Engineer: The target is the protein GrpE from Ligilactobacillus equi: MTDKYYRAEAEMANMTKRMKKEQEQILKYQGQDLIKEILPSLDNLNRALEIEVDDEASVQLKKGVEMVASGVENALKNHHVEKIASLGEKFDPTKHQAVQSVPVEDGQEADTIVQVFQDGYMLKDRVLRPAMVVVAQ

The starting nanobody is: QVQLAETGGGLVQPGGARTLSCAASESIRIFISLGWYRQAPGKPRELVAEIVGEIFTRYGDSLKGRFTISRDNAANTVNLQMNNLAPEDTALYYCNAKIRLRGRSYSYWGQGTQVTVSS

A model of the two together, with the target as the first chain:
């Protein structure tokens, strides 16, 4: 009787400890699904900035789009979502995904990222989405 | 070397429709923009349609909303739907793709596909 009671108490304590640990993980990465759904819209904002414009009205509109994109990225940063460093960095398969490779040029190190086609993002220590890049090889 | 291959040209009757397709040797995801240009005999090459990223499109002024550009990442193609074709749409249609690498811009062109609208 006494042994069964202490065994049951230990099992409840272990269940409580496991449940609390699981809750902490949920809270740590809360919002990751929403963030993942916002990233394509941020991609479109950044892609719009690649459009070359030469008339005054379009230039001003493009500056406004740039401010919106920066504002979204700052809001993400305030919630511990940061852009993965990519252009000019060494390729890291845990953070980057190579879509294509190009030959190295003289004086360039192999496995250097030479273009970023889609930014990657981390929520704290978790990669939400790798950066999609071109590497020199 | 990026290679672009256009298909879908040919003879069309006035008022007809046609879809042009451009297949790329590289993933189309790597390009800043994808587009279609055309050149009629004796005229300069002109913009028909351009798509930047997934959703930003622009069209040549002479096309009056009759043409639609789209991209198909799964098929790795960029497509041009042409409706209500007229003899003035007769031209050689070129696929274009633009990329930026190491801070430099590159532009690639296909061989072109002829669209002829009978008068």
């Amino acid at each position: 009787m006494t042994d069964k009671y202490y065994r049951a108490e230990a099992e409840m304590a272990n269940m409580t400890k496991r449940m609390k640990k699981e809750q902490e993980q949920i809270l740590k990465y809360q919002g990751q699904d929403l963030i993942k759904e916002i990233l394509p819209s941020l991609d479109n904002l950044n892609r719009a900035l690649e459009i070359e414009v030469d008339d005054e009205a379009s230039v001003q509109l493009k500056k406004g789009v740039e401010m919106v994109a920066s504002g979204v990225e700052n809001a993400l940063k305030n919630h511990h979502v940061e852009k993965i460093a990519s252009l000019g960095e060494k390729f890291d398969p845990t953070k980057h995904q190579a879509v294509q490779s190009v030959p190295v040029e003289d004086g360039q190190e192999a496995d250097t990222i030479v273009q970023v086609f889609q930014d990657g993002y981390m929520l704290k220590d978790r990669v939400l989405r790798p950066a999609m890049v071109v590497v020199a090889q | 070397q990026v290679q672009l291959a256009e298909t879908g040209g040919g003879l069309v009757q006035p008022g007809g429709a046609r879809t042009l397709s451009c297949a790329a040797s590289e993933s189309i995801r790597i390009f800043i923009s994808l587009g279609w240009y055309r050149q009629a005999p004796g005229k300069p090459r002109e913009l028909v349609a351009e798509i930047v990223g997934e959703i930003f499109t622009r069209y040549g002024d002479s096309l009056k909303g009759r043409f639609t550009i789209s991209r198909d990442n799964a098929a790795n193609t960029v497509n041009l739907q042409m409706n209500n074709l007229a003899p003035e749409d007769t031209a050689l249609y070129y696929c274009n793709a633009k990329i930026r690498l190491r801070g430099r811009s590159y532009s690639y062109w296909g061989q072109g596909t002829q669209v002829t609208v009978s008068s």

How does it sit?

Analyst: All structures and binding effects here are computed rather than measured. Numbering is sequential along each chain. In the binder's CDR1, E26 hydrogen-bonds to target Q100, while I30 and I32 rest on target F117 and E50 respectively. In CDR2, V52, I55 and F56 cover the target's mostly helical patch of N44, R47, A48 and I51. In CDR3, I99 and L101 lie on the target's strands, R100 forms a salt bridge with target E50, and R102 and R104 both pair with target E105.

Engineer: What does V52A do?

Analyst: Predicted binding is about the same. Valine touches target R47 and I51, whereas alanine keeps only I51, so this R47 contact seems dispensable. The starting design remains the current lead.

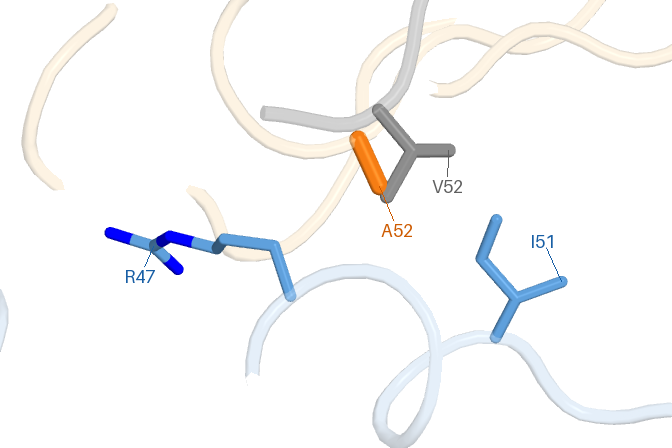
V52A beside target R47 and I51, with the old side chain gray, the new one orange and target residues blue. Only one of the repeated predictions is pictured each time, with dashes for its possible hydrogen bonds; the text goes by what most predictions agree on, which may be fewer bonds.

Engineer: And F31M?

Analyst: It makes no appreciable difference to predicted binding and is not kept. Phenylalanine only grazes target R47, and methionine makes no lasting contact.

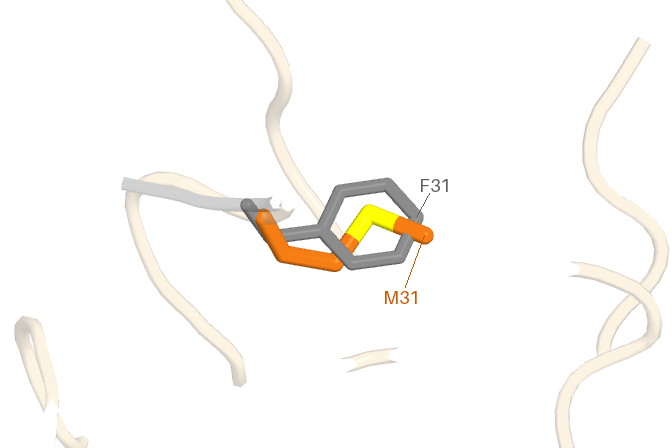
F31M, with no target residue near enough to draw.

Engineer: What about I55R/R104D?

Analyst: That variant is predicted to diminish binding sharply, and it cannot be placed reliably. Binder I55 had rested on target N44, and R104 had paired with target E105. Aspartate may repel that glutamate, but neither mutation is tested alone.

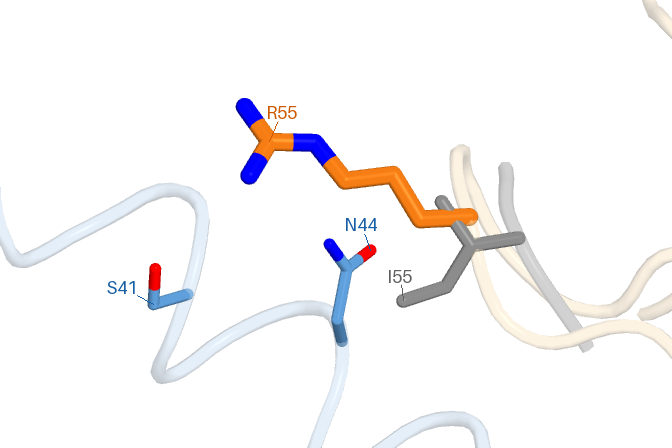
I55R near target S41 and N44.

Engineer: How does E50V/G103L/S105R fare?

Analyst: It is predicted to boost binding greatly and becomes the current lead. None of the three original residues had a steady target contact. Now L103 meets target L87, and R105 forms salt bridges with target E50 and E52, while binder V50 stays out of contact. The new hydrophobic and charge pairings plausibly outweigh losses elsewhere, including binder R104's salt bridge, though the credit cannot be divided.

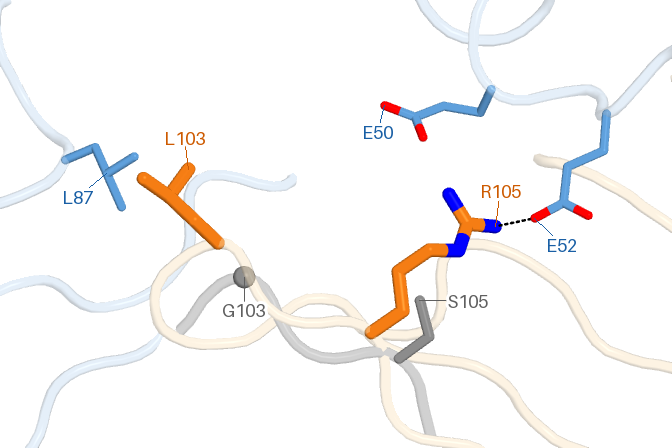
S105R and G103L with target E50, E52 and L87.

Engineer: What happens with R29P/L103G?

Analyst: The pair is predicted to diminish binding. Proline keeps arginine's contact with target F117, but glycine gives up target L87. Lost leucine packing could be responsible, as could a more constrained CDR1.

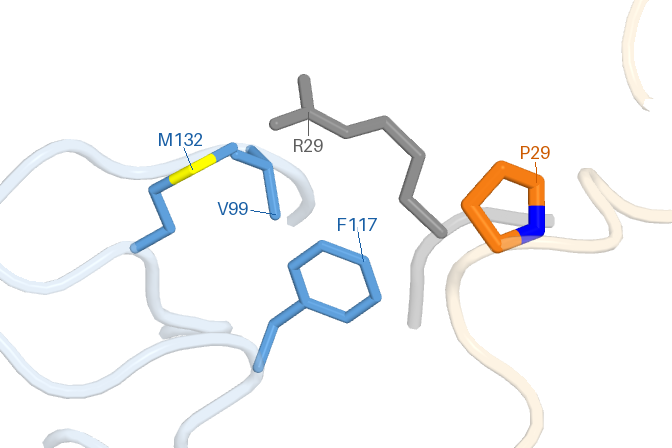
R29P beside target V99, F117 and M132.

Engineer: And F56V?

Analyst: This mutation is predicted to diminish binding severely, leaving no dependable pose. The phenylalanine spans target N44, R47, A48 and I51, and valine is probably too small to cover that surface.

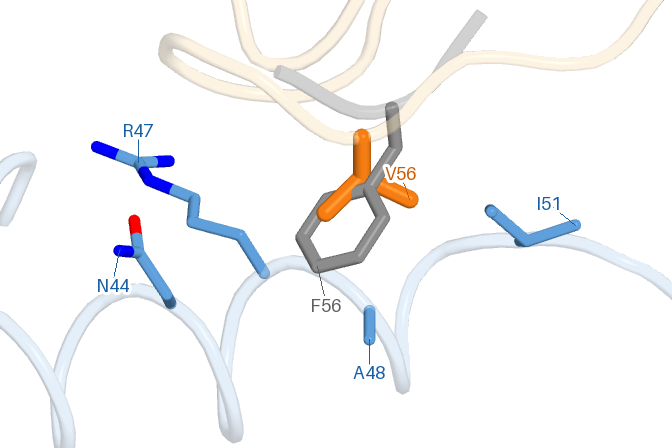
F56V with target N44, R47, A48 and I51.

Engineer: What about R102N?

Analyst: Predicted binding is greatly diminished, and the placement becomes uncertain. The arginine pairs with target E105, hydrogen-bonds to target Q108 and the P103 backbone, and lies against target V114, with which it also shares a backbone hydrogen bond. Short, neutral asparagine presumably cannot sustain that network.

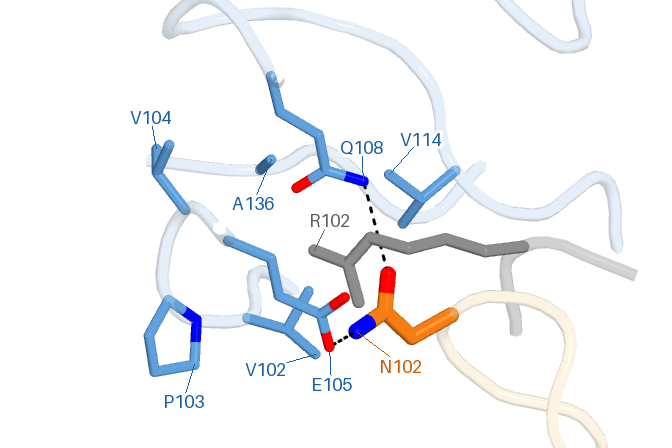
R102N among target P103, E105, Q108 and V114.

Engineer: How about I30N/R102F/R105Y?

Analyst: Together they are predicted to diminish binding steeply, with no trustworthy pose. The variant replaces an isoleucine lying on target Q100, F117 and V134 with a polar residue, and removes the charges facing target E105, E50 and E52. Any of these could contribute.

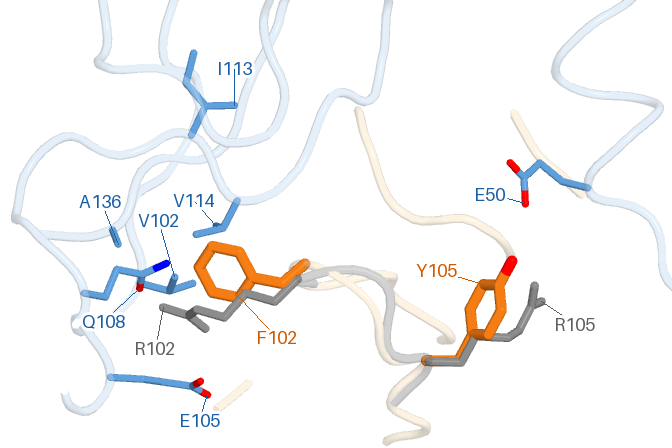
R102F and R105Y, laid onto the earlier design's pose, near target E50, E105, Q108 and V114.

Engineer: What does S27G do?

Analyst: It is predicted to diminish binding by a wide margin. Serine merely brushes target V99 and Q100, and glycine has no steady contact, which hardly explains so large an effect. Binder R29 also leaves target F117, so a looser CDR1 is one possibility.

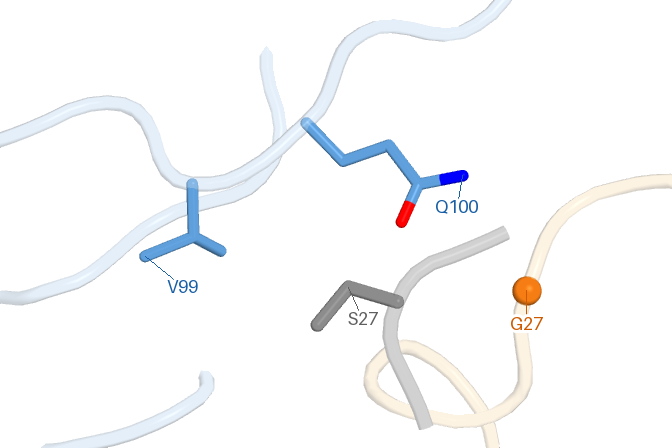
S27G beside target V99 and Q100.

Engineer: And E26R/R29Y/R102K?

Analyst: Modelled binding is heavily diminished, and no clear arrangement emerges. Binder E26 had hydrogen-bonded to target Q100, and R29 had leaned on target F117. Lysine preserves the charge at binder position 102 but offers fewer hydrogen-bonding groups than arginine. Its share of the loss is unknown.

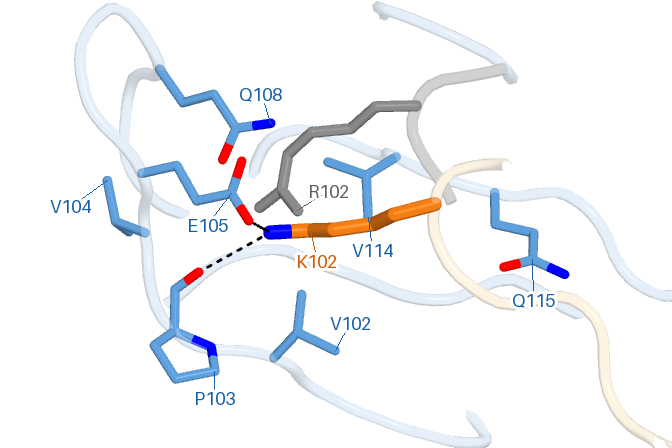
R102K with target P103, E105, Q108 and V114.

Engineer: What comes of R29P/I30P?

Analyst: The prolines are predicted to diminish binding strongly. P30 retains contact with target F117 and V134 and a backbone hydrogen bond to target Q115. However, P29 slips off target F117, and binder E26 loses its hydrogen bond to target Q100. Consecutive prolines may distort the loop.

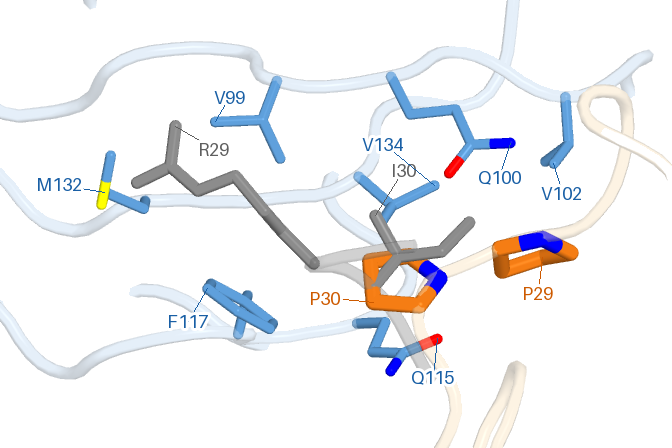
I30P and R29P near target Q100, Q115, F117 and V134.

Engineer: And I30Y/L101I?

Analyst: This variant is predicted to diminish binding substantially. Tyrosine keeps target F117 and reaches target V99, Q118 and M132, but loses the backbone hydrogen bond to target Q115. Binder residue 101 shifts from target Q115 to F117. The new shapes may seat both loops less well.

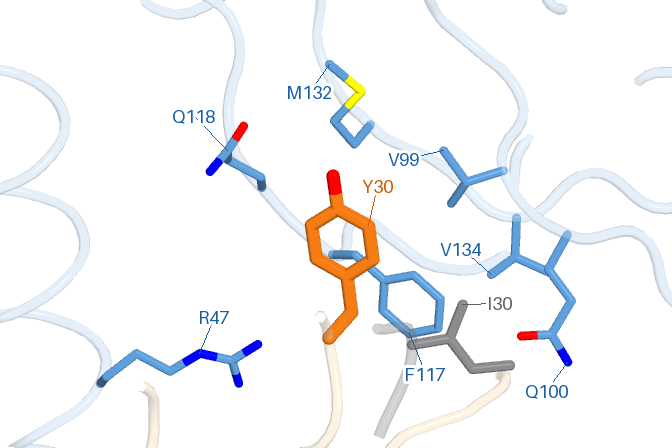
I30Y among target V99, F117, Q118 and M132.

Engineer: What about S27H?

Analyst: Histidine is predicted to diminish binding. It settles against target V99, which serine only skimmed, so the contacts do not explain the decline.

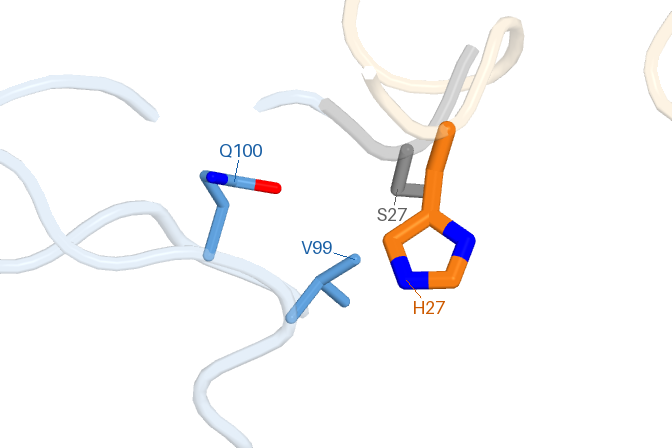
S27H beside target V99 and Q100.

Engineer: How does R29I/G53Q/I99L do?

Analyst: Expected binding is much diminished. Q53 gains a hydrogen bond to target R47, but I29 and L99 scarcely reach their predecessors' partners, target F117 and Q115. Binder R105 also loses its salt bridge to target E50. One new bond apparently cannot offset these losses.

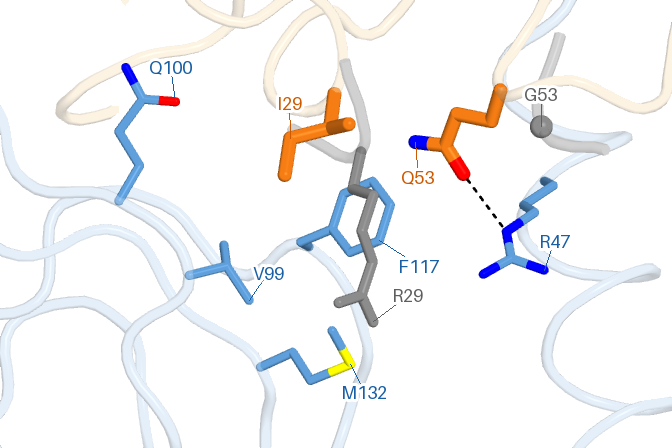
R29I and G53Q with target R47, V99 and F117.

Engineer: And E26S/S27Y?

Analyst: The pair is predicted to boost binding and is carried forward as the current lead. S26 gives up glutamate's hydrogen bond to target Q100, but Y27 bonds to that residue through its backbone and lies across target V99 and F117. Reaching the phenylalanine may distinguish tyrosine from histidine, although E26S could also matter.

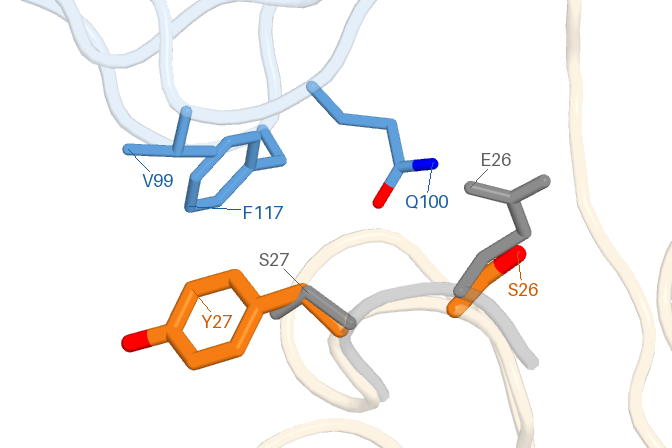
S27Y and E26S with target V99, Q100 and F117.

Engineer: What does R29I do alone?

Analyst: By itself it is predicted to diminish binding. Both side chains touch target F117, so the contacts offer no clear cause. Arginine's length or polar tip may suit the site better.

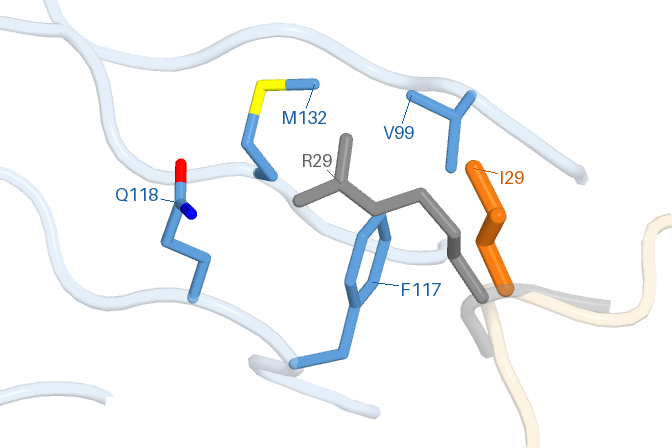
R29I near target V99, F117, Q118 and M132.

Engineer: And I99R?

Analyst: Arginine is predicted to boost binding, making this variant the current lead. Isoleucine simply rested against target Q115, whereas arginine hydrogen-bonds to both target Q100 and Q115. A long donor seems to suit those glutamines. Binder R29 also gains a hydrogen bond to target Q118, while binder Y27 loses its backbone bond.

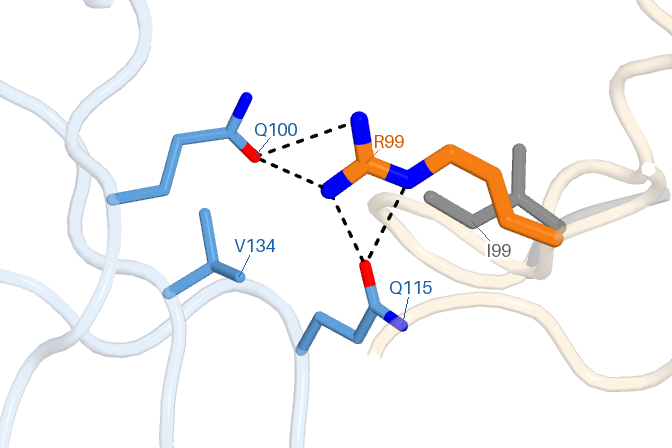
I99R with target Q100, Q115 and V134.

Engineer: What about Y27N/G53L/R100D?

Analyst: That combination is predicted to diminish binding drastically, and its pose is unresolved. It removes the ring on target V99 and F117, adds bulk near target R47, and turns the salt-bridge partner of target E50 into a like charge. Their separate effects are unknown.

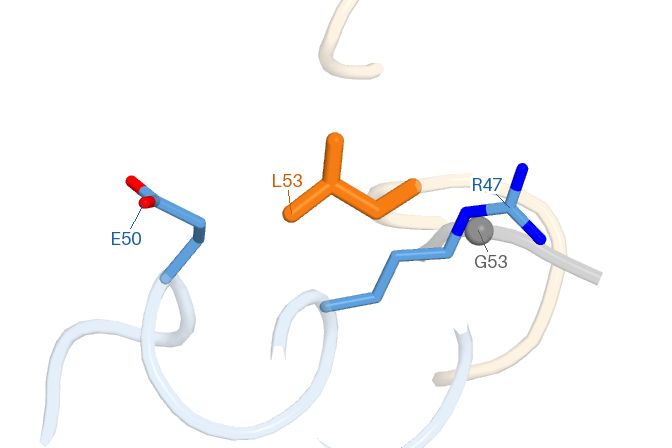
G53L beside target R47 and E50.

Engineer: Which design is best overall?

Analyst: The one carrying E26S/S27Y/E50V/I99R/G103L/S105R, which together are predicted to boost binding greatly over the start, with a confidently modelled interface. Its sequence is: QVQLAETGGGLVQPGGARTLSCAASSYIRIFISLGWYRQAPGKPRELVAVIVGEIFTRYGDSLKGRFTISRDNAANTVNLQMNNLAPEDTALYYCNAKRRLRLRRYSYWGQGTQVTVSS

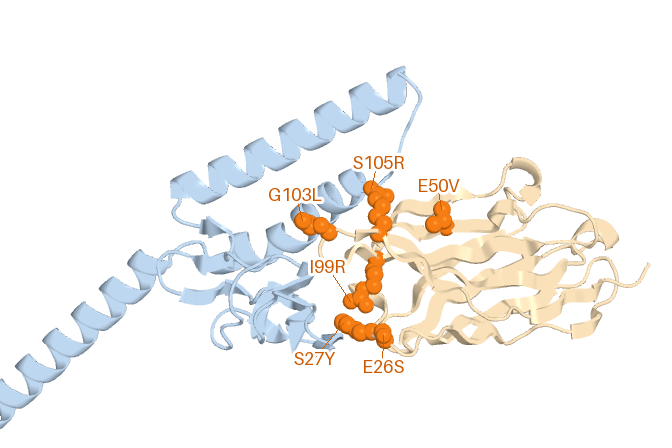
The final complex, with the target pale blue, the binder pale orange and side chains that differ from the start as orange spheres.

Engineer: So what does this target want from a binder?

Analyst: The predictions favor an arginine-rich CDR3. In the final design, binder R100, R102 and R105 pair with target E50, E105 and E52 respectively, and R99 hydrogen-bonds to target Q100 and Q115. Single mutations support R99 and R102 most directly.

They also favor a large aromatic at binder position 56 against the target's helix, and binder Y27, R29 and I30 gathered around target F117. Binder L103 adds hydrophobic contact with target L87, though the evidence for it, Y27 and I30 comes from combined mutations. Binder positions 31 and 52 tolerate the replacements tried.

They argue against shrinking binder F56, replacing R102 or R29, and putting glycine or histidine at position 27. More tentatively, they disfavor prolines in CDR1 and acidic side chains facing the target's glutamates. An extra contact alone does not guarantee better predicted binding.